# Shaping a minibinder for the UPF0102 protein DEP13_01820

The target is DEP13_01820, a UPF0102 protein from Gammaproteobacteria. Its binding site combines a strand and a helix with the loop that follows each.

Target sequence: MLKAQLGKLAEREATRYLESQGLRMFVSNFSCKFGEIDLIMTANAQTLVFVEVRSRCEQVYGSALDTVTAGKQAKLKRTAELFLLARPRYQHFNCRFDVVGIQTNSKHPERITWIRNAV

Starting binder, 92 residues: MDDELERLFDDLNLNDDDAFKNVAKRLVALARRKRDSAGDQAELYARMVVRFLDLFSPSELARILASLSDPEDRELFREAARRLEERRRRRQ

Co-folded model of the target and the binder:
């Protein structure tokens, strides 16, 4: 499946980008019956960042990262809550949800978009 | 931090509904033990039960309650469910 291969490449690229911005990888591809979270990273001493990675084709004008539906938001939050419940050490951490968009078929530097607190 | 809590989730098949019901039963039993031991972790675990139950729909919660055989576990579950209802009402 080409879509699945592009999704994995986008996740690897998002990881490299976020690490270059000072975040550290903690867990990738966490999933459960409630949903899945592409990347879970730490941002400083007490912050967990739950990341949704989206890939977009440059040819589709108007496709927006802001199309994370209320249903998807609820799934992300339930999945993150389960993650935290299983890890008492991190229950005092600040938590946020970010979105990283990667435009496929583009060589522009702006092809990576990082929106903090997007959810 | 209690490694026993982390071990509850170690064997969890994240795609199996029955596994989550089993974890719910085990978490309630653990919280009861922490309450009965009179330690300072009792309220922490009581809140963890509420947060865990908040992951489920009302129909799923009813099925979990029906599966609890120990009367003390059922009472702890009902108290957590009452706290959850208060939390959900404030969110509305």
């Amino acid at each position: 499946m080409l879509k699945a291969q592009l999704g994995k490449l986008a996740e690897r690229e998002a990881t490299r980008y976020l690490e270059s911005q000072g975040l550290r990888m903690f867990v990738s591809n966490f999933s459960c019956k409630f949903g899945e979270i592409d990347l879970i990273m730490t941002a400083n001493a007490q912050t967990l960042v739950f990341v949704e990675v989206r890939s977009r084709c440059e040819q589709v004008y108007g496709s927006a990262l802001d199309t994370v539906t209320a249903g998807k938001q609820a799934k992300l939050k339930r999945t993150a809550e389960l993650f935290l419940l299983a890890r008492p050490r991190y229950q005092h951490f600040n938590c946020r949800f970010d979105v990283v968009g990667i435009q496929t078929n583009s060589k522009h530097p702006e092809r990576i978009t990082w929106i903090r607190n997007a959810v | 931090m209690d490694d026993e809590l982390e071990r509850l989730f170690d064997d969890l098949n994240l795609n199996d509904d029955d596994a989550f019901k089993n974890v719910a039963k085990r978490l309630v039993a653990l919280a009861r033990r922490k309450r009965d031991s009179a330690g300072d972790q009792a309220e922490l675990y009581a809140r963890m039960v509420v947060r865990f139950l908040d992951l489920f729909s009302p129909s799923e919660l009813a099925r979990i309650l029906a599966s609890l055989s120990d009367p003390e576990d059922r009472e702890l579950f009902r108290e957590a469910a009452r706290r959850l209802e208060e939390r959900r009402r404030r969110r509305q």

On the target, the strand and its loop supply F30, C32, K33 and F34. The helix presents the nonpolar L82, L85, A86 and P88, bordered by the polar R78, E81, R89 and Q91.

The structures and binding effects described here all come from computation, not measurement. Each mutant is compared with its parent, the best design so far, beginning with the starting binder.

## Mutant 1

Would L5M/N15R/M48P disrupt binding to the target?

Prediction: Yes, severely. In the parent, binder L5 rests against target P88, while binder N15 and M48 only graze the site. The mutant cannot be placed reliably. Proline may distort the binder's third helix, but the three replacements are not tested separately.

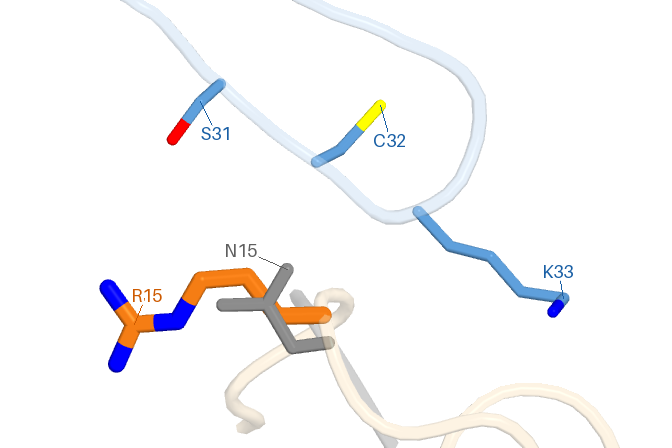
N15R is shown near target S31, C32 and K33, with the old side chain gray, the new one orange and the target residues blue. Throughout, dashed lines are the polar contacts of just the one model drawn; some don't hold up in repeat predictions, and the text doesn't count them.

## Mutant 2

Is D17Q/L55I a help, a hindrance, or neither for binding?

Prediction: A major hindrance. In the parent, binder D17 forms a salt bridge with target K33, and binder L55 nestles among target F34, R78, E81 and L82. The mutant has no dependable binding orientation. Glutamine removes the charge and isoleucine branches closer to the backbone, so either could be responsible.

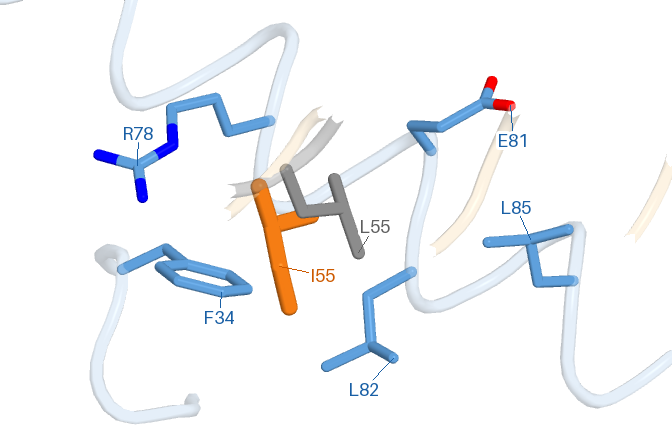
L55I is overlaid on the parent's pose beside target F34, R78, E81, L82 and L85.

## Mutant 3

What would you expect D2Y/F20L to do to the strength of binding, if anything?

Prediction: Probably strengthen it greatly. Binder D2 has no lasting contact, whereas Y2 lies against target P88 and R89 and hydrogen-bonds to Q91. Binder L20 keeps the contacts F20 makes with target K33, F34 and L82.

Nearby, binder D3 gains a salt bridge to target R89, binder E6 settles against the same arginine, and binder F9 trades target L82 for L85. The new ring may anchor the first helix, although the share due to F20L is unknown. Both replacements carry forward.

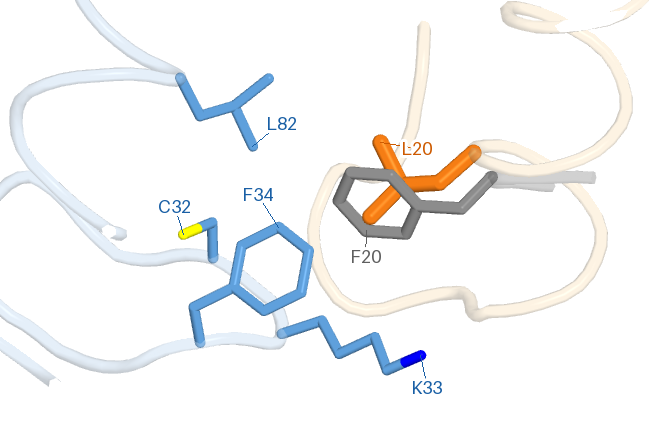
F20L is shown with target C32, K33, F34 and L82.

## Mutant 4

By your best estimate, does L14M/M48I/L55I strengthen, weaken or preserve binding?

Prediction: Weakens it sharply, by this estimate. Binder M14 retains the leucine's contacts, but I48 only brushes target L85. Binder I55 keeps target F34 while losing E81, L82 and L85, and its backbone hydrogen bond moves from target R78 to K33. A poorer fit along the target helix is a plausible cause.

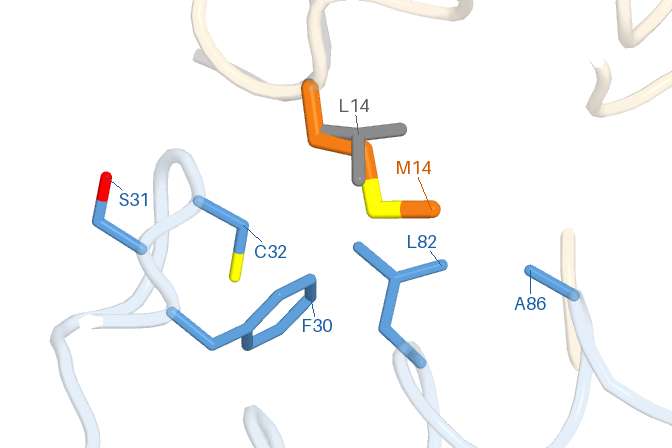
L14M is shown with target F30, S31, C32, L82 and A86.

## Mutant 5

Were the binder to carry L20Q/L44M/F52M, how would it fare relative to the parent?

Prediction: Likely far worse. Binder Q20 still meets target K33 but loses F34 and L82, suggesting that an amide suits this nonpolar patch poorly. Binder M44 stays peripheral, and M52 touches target L82 as well as L85. Binder D3 also loses its salt bridge, and E6 its packing against target P88 and R89.

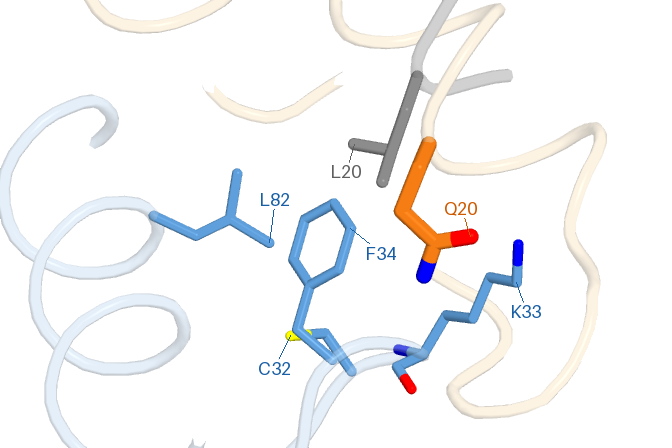
L20Q is shown with target C32, K33, F34 and L82.

## Mutant 6

Would E6D/F9M/R51K disrupt binding to the target?

Prediction: Yes, badly. In the parent, binder E6 pairs with target R89, binder F9 covers target L85 and A86, and binder R51 pairs with target E81. No trustworthy complex emerges for the mutant. The charges are preserved, so shorter reach or the missing ring may be the problem.

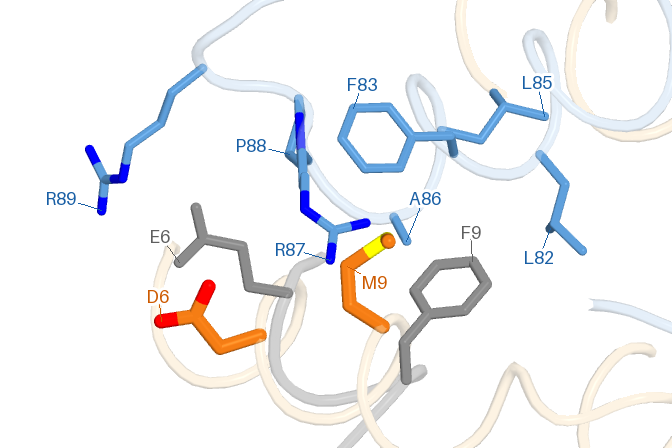
F9M and E6D are overlaid on the parent's pose near target L82, L85, A86, P88 and R89.

## Mutant 7

What is your verdict on E6T/F9L/L55I: a help, a hindrance, or neither?

Prediction: A large hindrance. All three binder positions contact the target helix in the parent, and the mutant's placement is uncertain. Threonine cannot keep the salt bridge to target R89, and leucine offers less surface than phenylalanine. L55I again accompanies a steep decline, though never on its own.

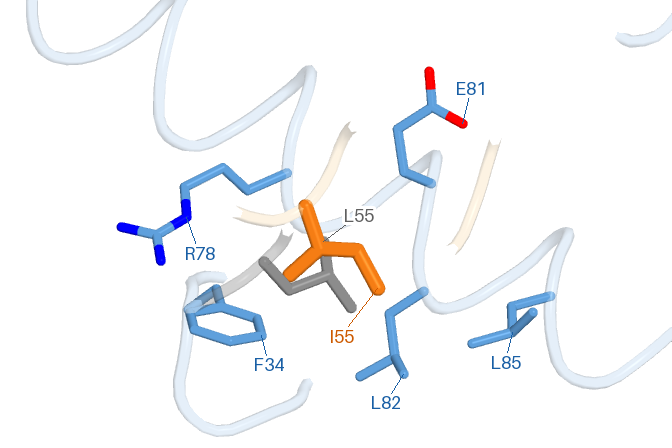
L55I is shown with target F34, R78, E81, L82 and L85.

## Mutant 8

What, if anything, would Y2E/D3N/F52R do to binding strength?

Prediction: Probably weaken it greatly. Binder positions 2 and 3 lose their contacts around target R89. Binder R52 gives up the phenylalanine's contact with target L85, touching L84 and forming a salt bridge with E81 instead. The binder sits differently, and the new charge pair apparently does not offset the losses.

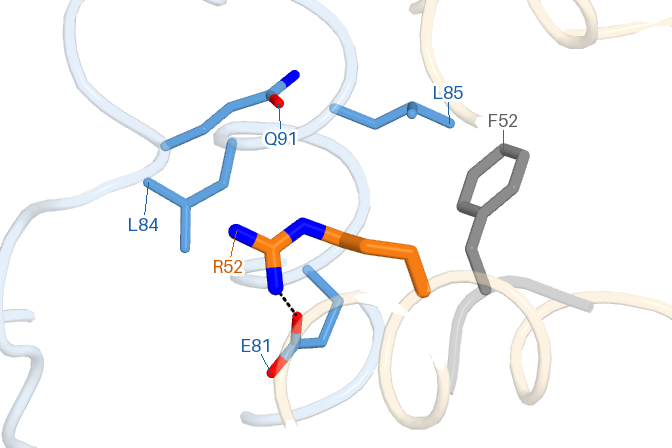
F52R is shown near target E81, L84, L85 and Q91, with the parent overlaid on the new pose.

## Mutant 9

Would you estimate that F9Y/L14A/D17E strengthens, weakens or preserves binding?

Prediction: Weakens it by a wide margin. In the parent, binder L14 fits against target F30, C32 and L82, a space alanine probably cannot fill. F9Y adds a hydroxyl near nonpolar surface, and D17E lengthens the partner of target K33. With no reliable model of the complex, these remain only possible causes.

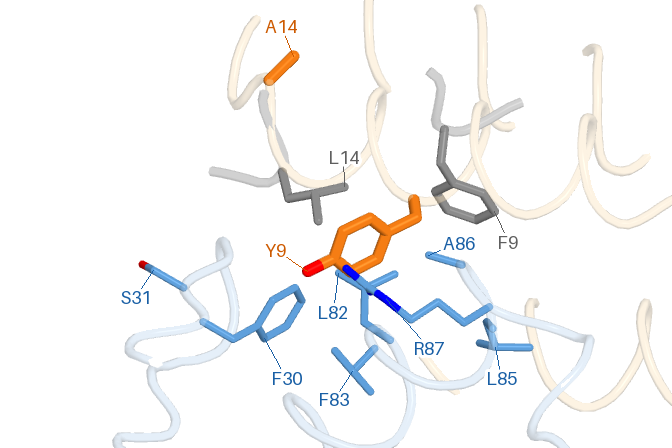
F9Y and L14A are overlaid on the parent's pose near target F30, L82, L85 and A86.

## Mutant 10

With Y2F/F52M, how would the binder compare with its parent?

Prediction: Likely much worse. Y2F removes the hydroxyl from a binder residue that hydrogen-bonds to target Q91, and F52M exchanges the ring on target L85 for a flexible chain. The mutant finds no convincing placement, so its contacts cannot show which change matters.

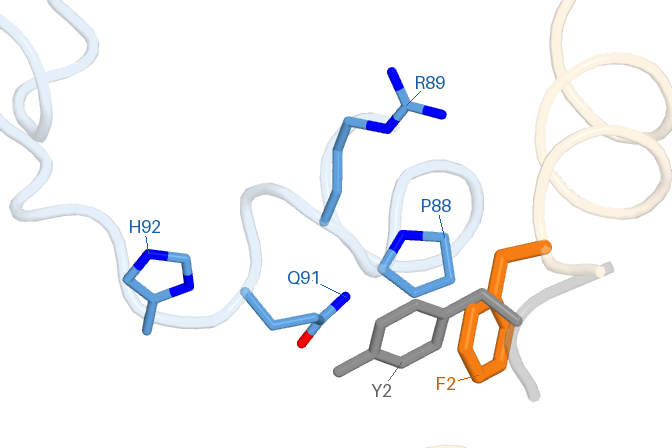
Y2F is shown with target P88, R89, Q91 and H92.

## Mutant 11

Would M48N/S57P/R78H in the binder disrupt binding?

Prediction: No, it enhances binding. Binder N48 keeps the methionine's contact with target L85 and adds a hydrogen bond to Q91, suggesting that an amide suits this polar rim. Binder P57 now skims target R78, while the binder's own position 78 remains out of contact.

Binder F9 also regains target L82, and binder R51 shifts its packing from target L85 to Q91. No single replacement can be credited, and all three carry forward into the new parent.

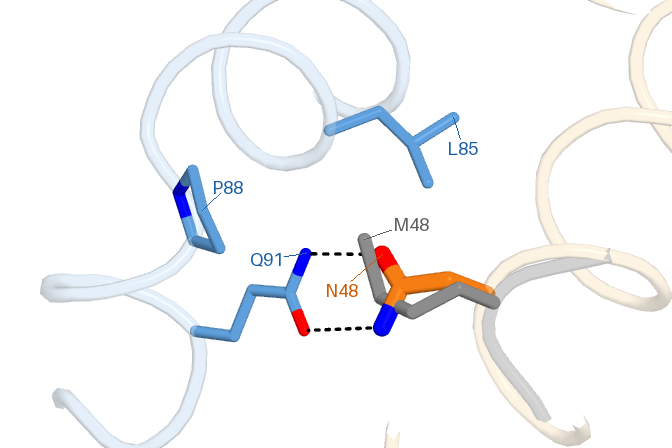
M48N is shown with target L85, P88 and Q91.

## Mutant 12

Would you call Y2F/L65G/F77Y a help, a hindrance, or neither?

Prediction: Neither, really. In this parent, binder Y2 no longer hydrogen-bonds to target Q91, and F2 covers target P88 and R89 just as tyrosine does. Binder positions 65 and 77 stay off the interface. Binder N48 loses its contact with target L85 at little apparent cost. The parent is retained.

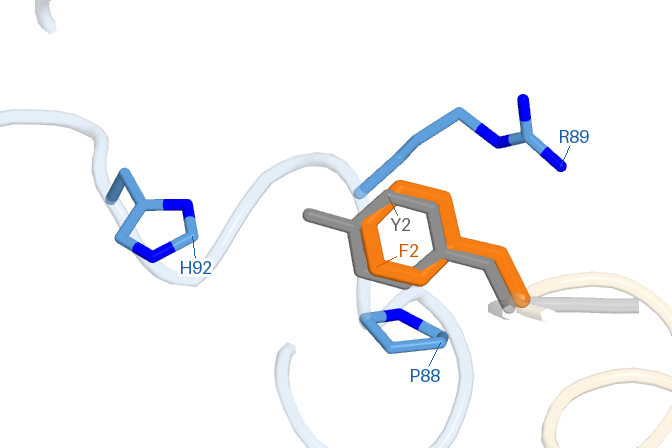
Y2F is shown with target P88, R89 and H92.

## Mutant 13

What effect, if any, would you expect from Y2F/D3E?

Prediction: Probably next to none. The binder's ring at position 2 stays against target P88 and R89. Binder E3 lacks the salt bridge that D3 makes with target R89, which suggests that this pairing is dispensable. Neither replacement is kept.

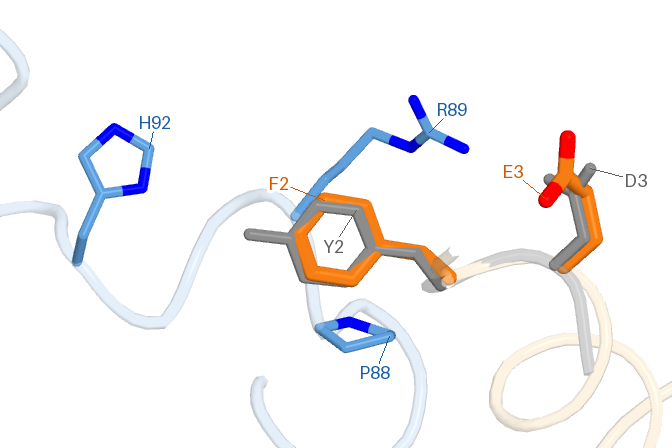
Y2F and D3E are shown with target P88, R89 and H92.

## Mutant 14

In your estimation, does Y2F/L14I/D17S strengthen, weaken or preserve binding?

Prediction: Weakens it greatly, by this estimate. Binder I14 keeps the leucine's partners, but F2 loses target R89, and binder S17 touches target K33 without a salt bridge. Binder F9 also slips off target L82, and binder R51 off target Q91. These scattered losses may reflect a small shift in seating.

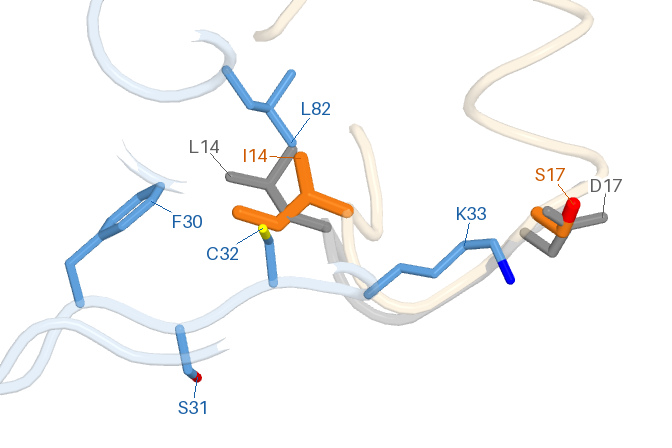
L14I and D17S are shown with target F30, S31, C32, K33 and L82.

## Mutant 15

Were the binder to carry Y2F/D17S, how would it fare against the parent?

Prediction: Likely on par, so the parent stays. Binder F2 keeps target P88 and R89, and binder S17 replaces the salt bridge to target K33 with a hydrogen bond. Only L14I separates this mutant from the previous one, which implicates isoleucine in that decline. Its branch next to the backbone may fit the binder's loop poorly.

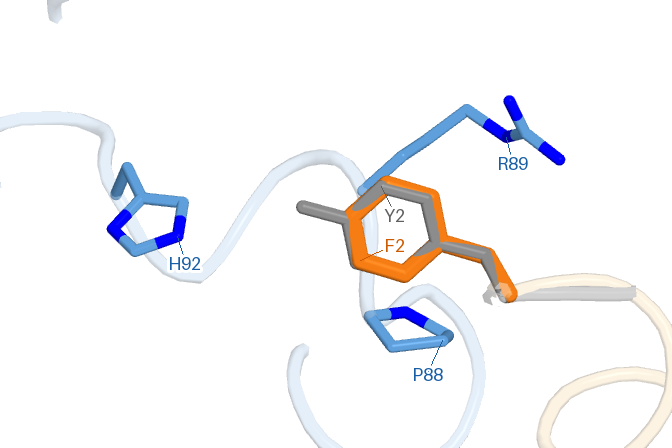
Y2F is shown beside target P88, R89 and H92.

## Mutant 16

Would L14I/D17S/R87K disrupt binding to the target?

Prediction: Yes, binding is weakened. Binder I14 again retains the leucine's contacts, S17 lacks the salt bridge to target K33, and binder position 87 stays clear of the site. Binder F9 and N48 lose target L82 and L85, respectively. Both L14I mutants lose that F9 contact, so isoleucine may act by unsettling its neighbors.

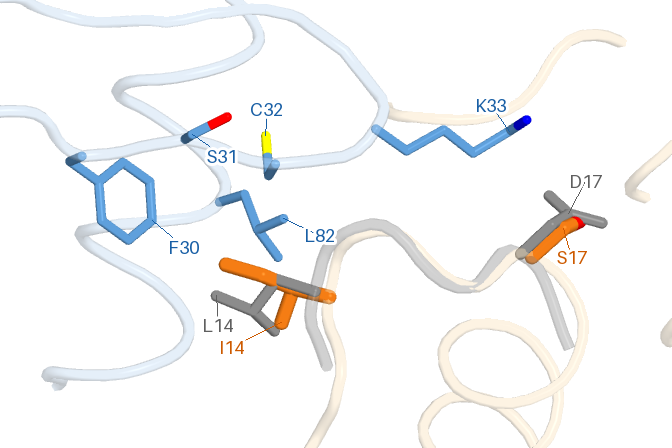
L14I and D17S are shown beside target F30, S31, C32, K33 and L82.

## Mutant 17

Is L12V/K21M/A38G a help, a hindrance, or neither for binding?

Prediction: Neither, really. None of these binder positions, two in loops and one in the second helix, holds a lasting contact with the target before or after replacement. That probably explains the lack of effect, and the parent stands.

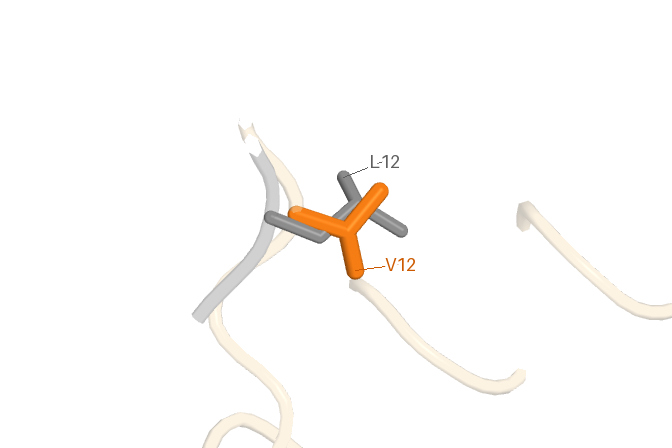
L12V is shown, with no target residue close enough to draw.

## What this target wants from a binder

The best design is mutant 11, carrying D2Y/F20L/M48N/S57P/R78H relative to the start. It is predicted to bind far better than the starting binder, with a confidently modelled interface.

Final sequence: MYDELERLFDDLNLNDDDALKNVAKRLVALARRKRDSAGDQAELYARNVVRFLDLFPPSELARILASLSDPEDRELFHEAARRLEERRRRRQ

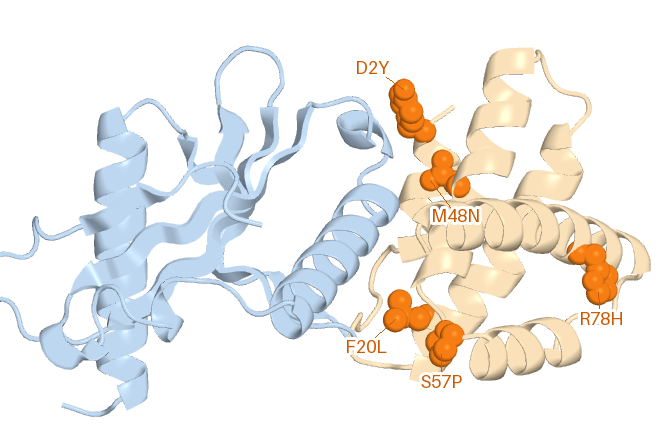
The final complex shows the target in pale blue and the binder in pale orange, with side chains that differ from the start as orange spheres.

The predictions favor a nonpolar core in which binder F9, L14, L20, F52, L55 and F56 cover target F30, C32, F34, L82, L85 and A86. Shape appears to matter: leucine does better than isoleucine at binder position 14, whose backbone also hydrogen-bonds to target K33.

At the edge, they favor an aromatic ring at binder position 2 over target P88 and R89, with tyrosine and phenylalanine both serving in the final design. The best design also pairs binder E6 with target R89, binder R51 with target E81, binder D17 and E60 with target K33, and binder N48 with target Q91. The salt bridges from binder positions 3 and 17 each look dispensable, as E3 and S17 appear in mutants that match the parent.

The predictions discourage shrinking binder L14, making L20 polar, putting isoleucine at position 55, replacing F9 or F52, and placing proline at position 48 in the third helix. Each of these changes occurs only alongside others, so they are cautions rather than isolated effects.